# Substitutions in an antibody Fv against a Burkholderiales DUF4936 protein

The starting design is an antibody Fv modelled against a largely helical face of a DUF4936 domain-containing protein from Burkholderiales.

Target: MIDLYIYYQVREEHAPVLQGLVTGMQARLSQEHGVPGQLKRRPGSKDGMLTWMEVYPATPDGFQFALDSAVLDAGLPAWTAGPRHTEIFMDLPPCA

Starting design: VH: QITLKESGPTLVKPTQTLTLTCTFSGFSLSKSGIEVSWIRQPPGKALEWLASIEGDDYKRNNPSLKSRLTVTKDTSKNQVVLTMTNMDPVDTATYYCARFILGSDHVIGMDVWGQGTLVTVSS VL: DIQMTQSPSSLSTSVGDRVTITCRASQGIKDFLAWYQQKPGKAPKLLIYATSNLQSGVASRFSGSGSGTDFTFTISSLQPEDVATYFCQQLLALPFTFGQGTKLEIK

Co-folded model of the target and the binder:
Amino acid sequence: MIDLYIYYQVREEHAPVLQGLVTGMQARLSQEHGVPGQLKRRPGSKDGMLTWMEVYPATPDGFQFALDSAVLDAGLPAWTAGPRHTEIFMDLPPCA
Amino acid sequence: QITLKESGPTLVKPTQTLTLTCTFSGFSLSKSGIEVSWIRQPPGKALEWLASIEGDDYKRNNPSLKSRLTVTKDTSKNQVVLTMTNMDPVDTATYYCARFILGSDHVIGMDVWGQGTLVTVSS
Amino acid sequence: DIQMTQSPSSLSTSVGDRVTITCRASQGIKDFLAWYQQKPGKAPKLLIYATSNLQSGVASRFSGSGSGTDFTFTISSLQPEDVATYFCQQLLALPFTFGQGTKLEIK
Repeated sequence: MIDLYIYYQVREEHAPVLQGLVTGMQARLSQEHGVPGQLKRRPGSKDGMLTWMEVYPATPDGFQFALDSAVLDAGLPAWTAGPRHTEIFMDLPPCA
Repeated sequence: QITLKESGPTLVKPTQTLTLTCTFSGFSLSKSGIEVSWIRQPPGKALEWLASIEGDDYKRNNPSLKSRLTVTKDTSKNQVVLTMTNMDPVDTATYYCARFILGSDHVIGMDVWGQGTLVTVSS
Repeated sequence: DIQMTQSPSSLSTSVGDRVTITCRASQGIKDFLAWYQQKPGKAPKLLIYATSNLQSGVASRFSGSGSGTDFTFTISSLQPEDVATYFCQQLLALPFTFGQGTKLEIK
């Protein structure tokens, strides 16, 4: 099971529209794949830019493909400022 | 009163680069939520959205045309410039510029359009 | 690309009649839909934004409804000056695609 962390820049003026799109996308992914997404932001802003992070814990196989499709279907590229950056993490193994 | 007007060549040969200028008045690109878009309409066919630009140089492009399109602005002259490379007869169309508006709660769309300029690509 | 399909492609009706034009998106676009009027030789004019909101200065006989993939544009009582081609446009995803248009004429 892997956790996905996706961050990107958001122009402040686009944030209201984008928030509705991302949260709607995450609700649909939760219903269809059982993965409860979260949406967070970095505190503050810099030159009218925000940094947002989507978090998808314990993703099943094939989820990243489903997420990539959902991103396009939700229209996110029209509203983000630059590329999505994906980080992949796993749980540490228990101490032996 | 808000106006936009397209200017540039009306005849271009295949492979040449088209440069069109949109000169606008009655609004400023420096305001949040305002962009200028380029749209074209081939004779007797549907409108095709090409690109947009806002005051901070944020740009949107039609993905199928991204390699051929450049949009720039000169806010001091109230101008937006479209450059389209490697023109072909299929690019023959009326080219419009329009003001694109984001509202506080809704995307509004292209609320004011220029009169358009017909560009013919022919040998 | 999100395809926008309008129906009918053309329509001829009488002054005073109710006119209905539909627009169908190939996938859900929420309420991100605009309607435009284009008279021959003229640029389009925005009539309705976000599915159902009437643009300032547009006559109240024009209206829009729908959601998701199926949208309707209505003229409650056709006037002579309404002879035009009408287009929908989705504004959710790049490229912001237009419908192919519906040509409206008076008998």

Numbering is sequential along each chain. CDR-H3 and the VL loops cover a hydrophobic patch formed by target V17, L21, A78 and W79, while CDR-H2 meets the more polar R11, E13 and H14. All structures and binding effects here are computed, not measured in a laboratory. Each design is compared with the baseline, the best design so far.

## VH G to P at position 33

VH G33, in CDR-H1, only grazes target E13. Proline is predicted to be harmless but no improvement, so glycine stays. The ring makes the same marginal contact.

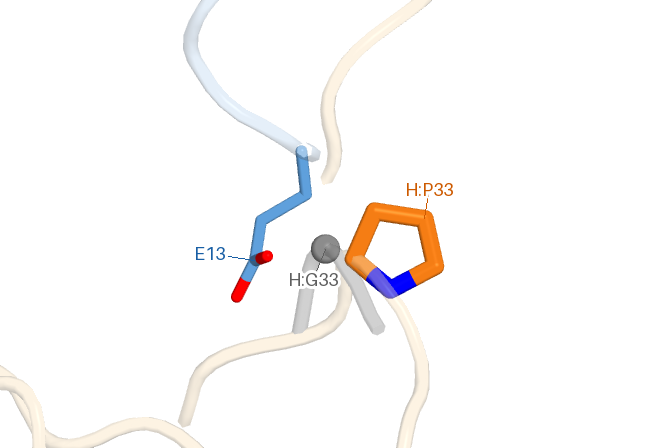
VH G (gray) to P (orange) at position 33, with target E13 (blue). Here and below, any dashes link polar atoms that lie close in one sampled model; only those that persist from model to model count as bonds in the text.

## VH V to L at position 107

VH V107, in CDR-H3, rests against target V17 and W79. Leucine is predicted to impair binding severely. No reliable pose emerges, perhaps because the space cannot take a longer, differently branched side chain.

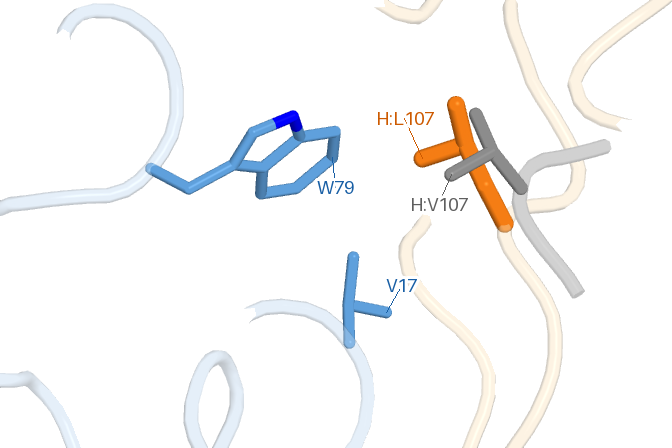
VH V to L at position 107, with target V17 and W79.

## VL F to I at position 32

VL F32, in CDR-L1, spans target V17, L21 and W79. Isoleucine is computed to be strongly unfavorable, and the Fv cannot be placed with confidence. A flat ring probably covers this patch better than a branched chain.

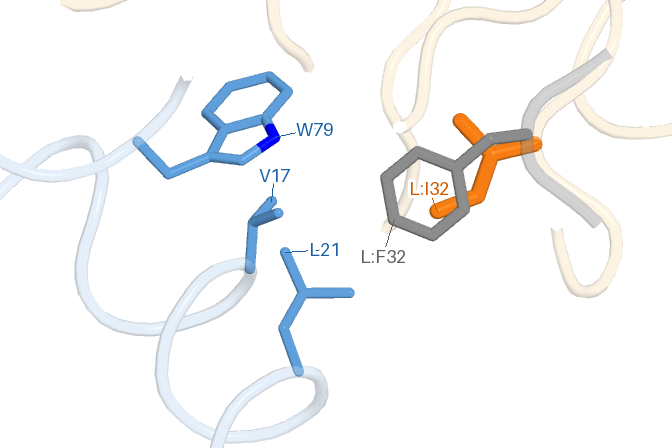
VL F to I at position 32, overlaid on the baseline pose, with target V17, L21 and W79.

## VH I to G at position 101

VH I101, in CDR-H3, has no consistent target contact. With glycine, predicted affinity is higher, and this design becomes the baseline. Glycine makes no steady contact either, although VH Y58 now leans on target T80. The loop may settle more easily, but local contacts do not explain the gain.

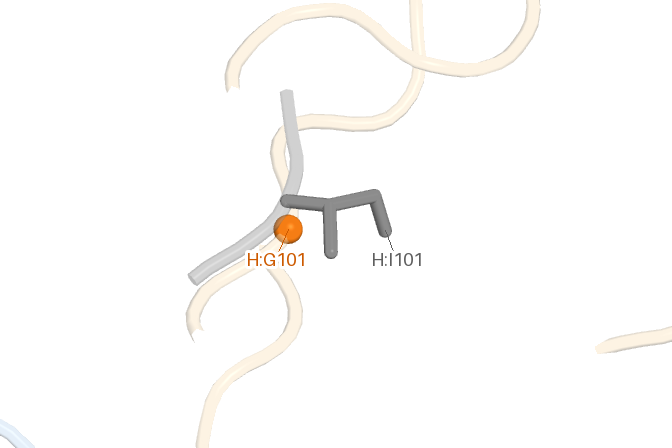
VH I to G at position 101, with no target residue close enough to draw.

## VL F to V at position 96

VL F96, in CDR-L3, lies against target A78. The predicted effect of valine is strongly negative, with no dependable pose. Valine may be too short to fill the space beside the target's small alanine.

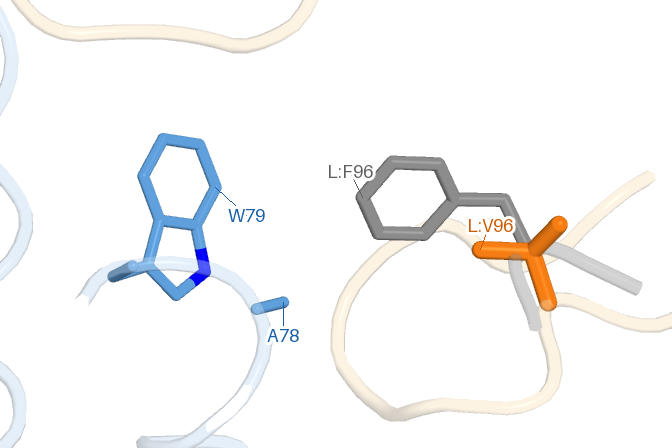
VL F to V at position 96, with target A78 and W79.

## VH E to L at position 54

VH E54, in CDR-H2, lies against target R11 and forms a salt bridge with it, while also sitting near the negative E13. Leucine is predicted to improve binding and joins the baseline.

It packs against both R11 and E13. Elsewhere, VH R60 gains contact with target H14, and VH Y58 loses its T80 packing. Relief of repulsion, plus nonpolar contact with the stems of the charged side chains, plausibly outweighs the lost salt bridge.

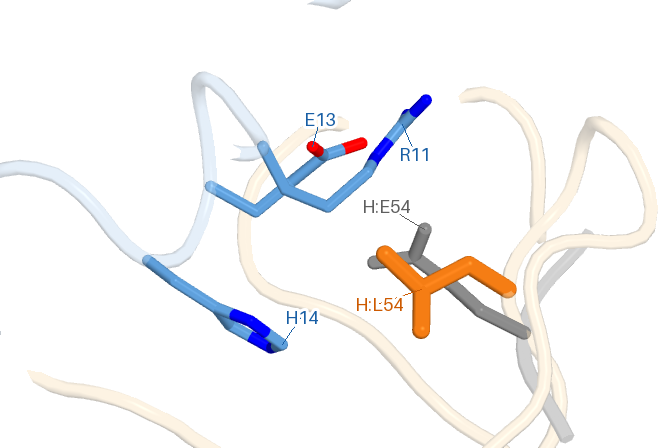
VH E to L at position 54, with target R11, E13 and H14.

## VL K to V at position 30

VL K30, in CDR-L1, touches target L21. Predicted affinity is lower with valine, which has no steady contact. VL Q27 gains a hydrogen bond to the target D73 backbone, while VH R60 leaves target H14. Lysine's length is probably needed to reach L21.

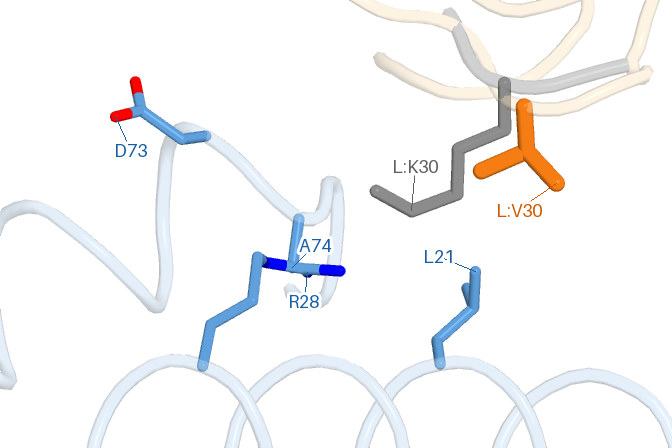
VL K to V at position 30, with target L21, R28, D73 and A74.

## VH R to L at position 60

VH R60, in CDR-H2, contacts target H14 and hydrogen-bonds to the A78 backbone. Leucine is predicted to be very harmful, leaving the complex uncertain. Its side chain cannot donate that hydrogen bond, which may help anchor the loop.

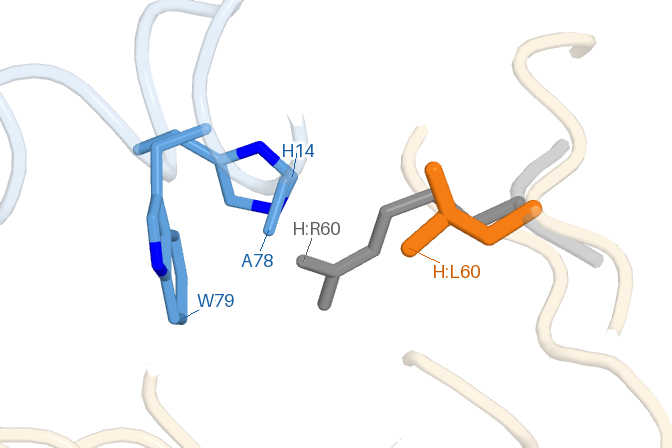
VH R to L at position 60, overlaid on the baseline pose, with target H14, A78 and W79.

## VL F to I at position 32, on the current baseline

VL F32 still covers target V17, L21 and W79, now in a baseline carrying VH L54 and G101. Isoleucine is computed to be unfavorable, though less severely than before. This time there is a pose, in which it merely brushes L21, supporting the idea that the ring's breadth matters.

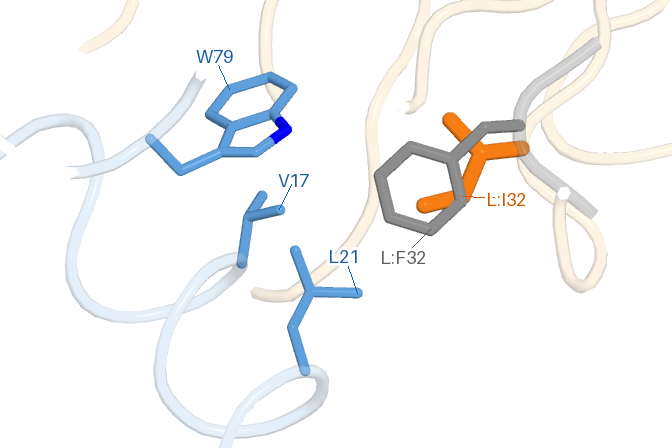
VL F to I at position 32, with target V17, L21 and W79.

## VL G to R at position 28

VL G28, in CDR-L1, makes glancing contact with target D73. The predicted effect of arginine is neutral, and glycine is kept. The new charge sits near target R28, while VL Q27 gains a hydrogen bond to the D73 backbone. Repulsion and bonding may roughly cancel.

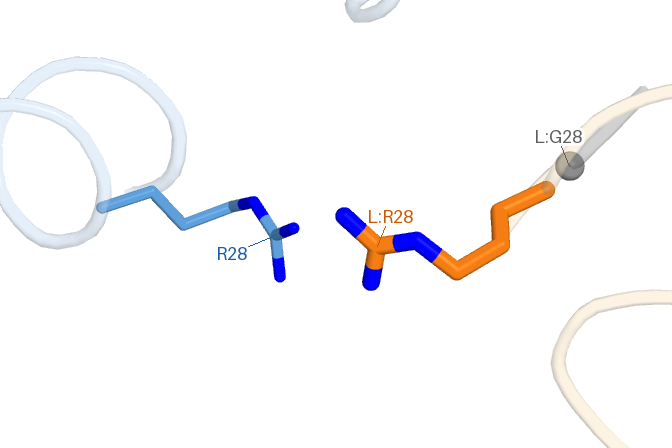
VL G to R at position 28, with target R28.

## VH R to S at position 60

In the baseline, VH R60 reaches target H14 and the A78 backbone. Serine is predicted to impair binding. It holds no consistent contact, although VL F96 picks up target W79. Taken with leucine, this suggests that the position needs both length and a hydrogen-bond donor.

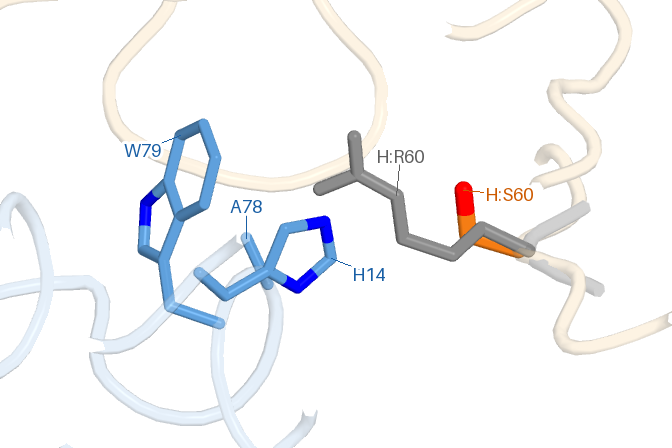
VH R to S at position 60, with target H14, A78 and W79.

## VH G to K at position 33

VH G33 still only skims target E13. Lysine is predicted to be helpful and is carried forward.

It packs along E13, though near the like-charged target R11. VH Y58 gains contact with target H14 as VH R60 loses it, and VH D56 gives up its salt bridge to R11. A long, positive side chain probably suits the acidic E13 in a way glycine and proline cannot.

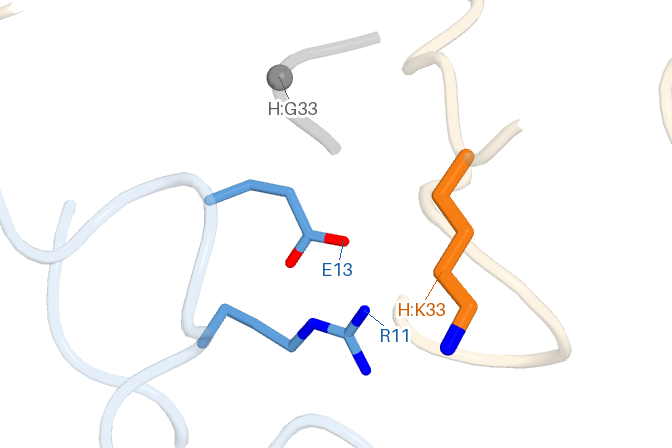
VH G to K at position 33, with the previous Fv overlaid on the new pose beside target R11 and E13.

## VH S to P at position 104

VH S104, in CDR-H3, lightly brushes target P16. Predicted affinity is about the same with proline, so serine remains. The contact stays faint, suggesting that this side chain contributes little.

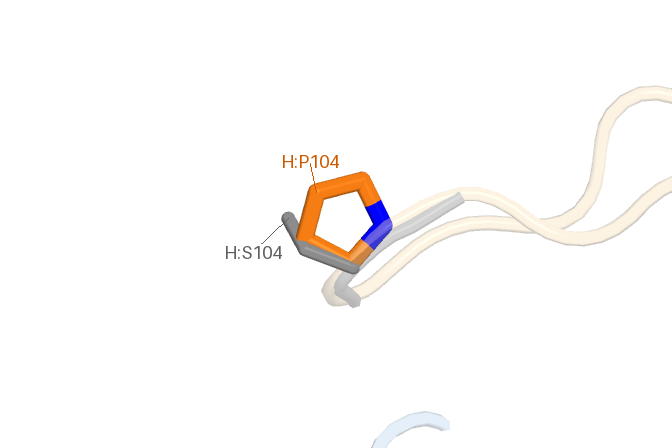
VH S to P at position 104, with no target residue close enough to draw.

## VH L to M at position 54

VH L54 now nestles among target R11, E13 and H14. The predicted effect of methionine is negative.

It keeps R11 and E13 but misses H14, which also loses its contacts with VH E35 and Y58. VL K30 leaves target A74, while VH D56 regains its salt bridge to R11. Leucine's branched shape seems to support the arrangement around H14 better.

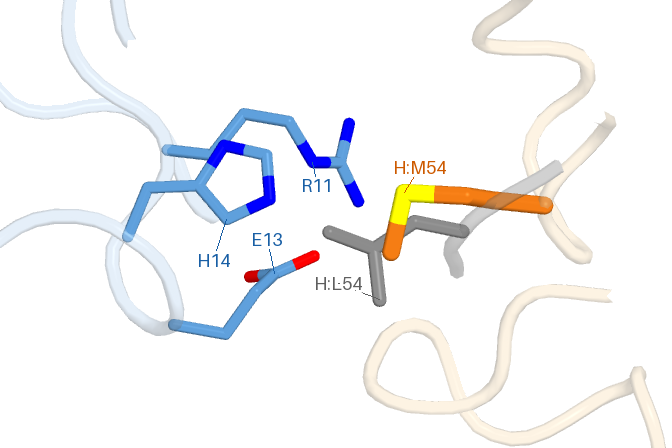
VH L to M at position 54, with target R11, E13 and H14.

## VH E to N at position 35

VH E35, in CDR-H1, hydrogen-bonds to target H14. With asparagine, predicted affinity is much lower, and no trustworthy pose results. The shorter, neutral side chain may fail to reach the histidine.

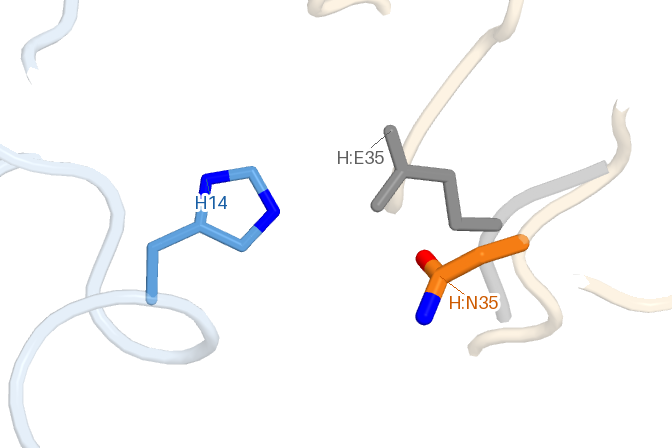
VH E to N at position 35, overlaid on the baseline pose, with target H14.

## VH L to K at position 54

VH L54 contacts target R11, E13 and H14. Lysine is computed to be highly unfavorable, and the Fv's placement is unresolved. Although lysine might pair with E13, it would probably crowd positive charge beside target R11 and VH K33.

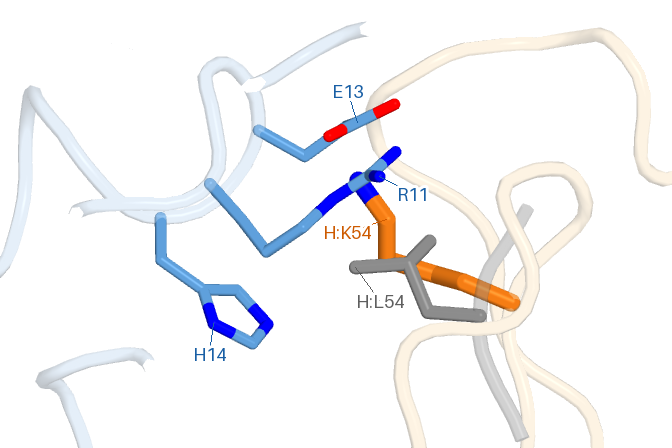
VH L to K at position 54, overlaid on the baseline pose, with target R11, E13 and H14.

## The final design

The best design carries three VH substitutions: G to K at position 33, E to L at position 54 and I to G at position 101. Its predicted affinity is much higher than the starting design's, and its interface is modelled with confidence.

Final design: VH: QITLKESGPTLVKPTQTLTLTCTFSGFSLSKSKIEVSWIRQPPGKALEWLASILGDDYKRNNPSLKSRLTVTKDTSKNQVVLTMTNMDPVDTATYYCARFGLGSDHVIGMDVWGQGTLVTVSS VL: DIQMTQSPSSLSTSVGDRVTITCRASQGIKDFLAWYQQKPGKAPKLLIYATSNLQSGVASRFSGSGSGTDFTFTISSLQPEDVATYFCQQLLALPFTFGQGTKLEIK

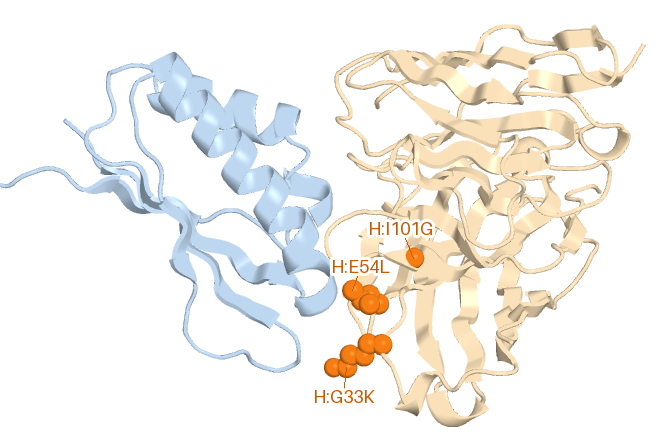
The final complex, with the target pale blue, the Fv pale orange and the substituted side chains as orange spheres.

## What this target wants

On the hydrophobic patch, the predictions favor closely fitted aromatic and aliphatic side chains. VH F100, L102 and V107 join VL F32 around target W79. VL L92 covers target L21 and hydrogen-bonds through its backbone to W79, while VL L94 and F96 meet target A78. A long side chain at VL position 30 also reaches L21.

On the polar side, they favor a branched, uncharged leucine at VH position 54, where either charge would have a repelling target neighbor. Around it, VH K33 meets target E13, VH E35 hydrogen-bonds to target H14, and VH Y58 and R60 bond to the target backbone. Glycine is preferred to isoleucine at VH position 101, apparently for indirect reasons.

The predictions argue against replacing the rings at VL positions 32 and 96 with smaller aliphatic groups, lengthening VH V107, shortening VH E35, VH R60 or VL K30, and putting methionine or a charge at VH position 54.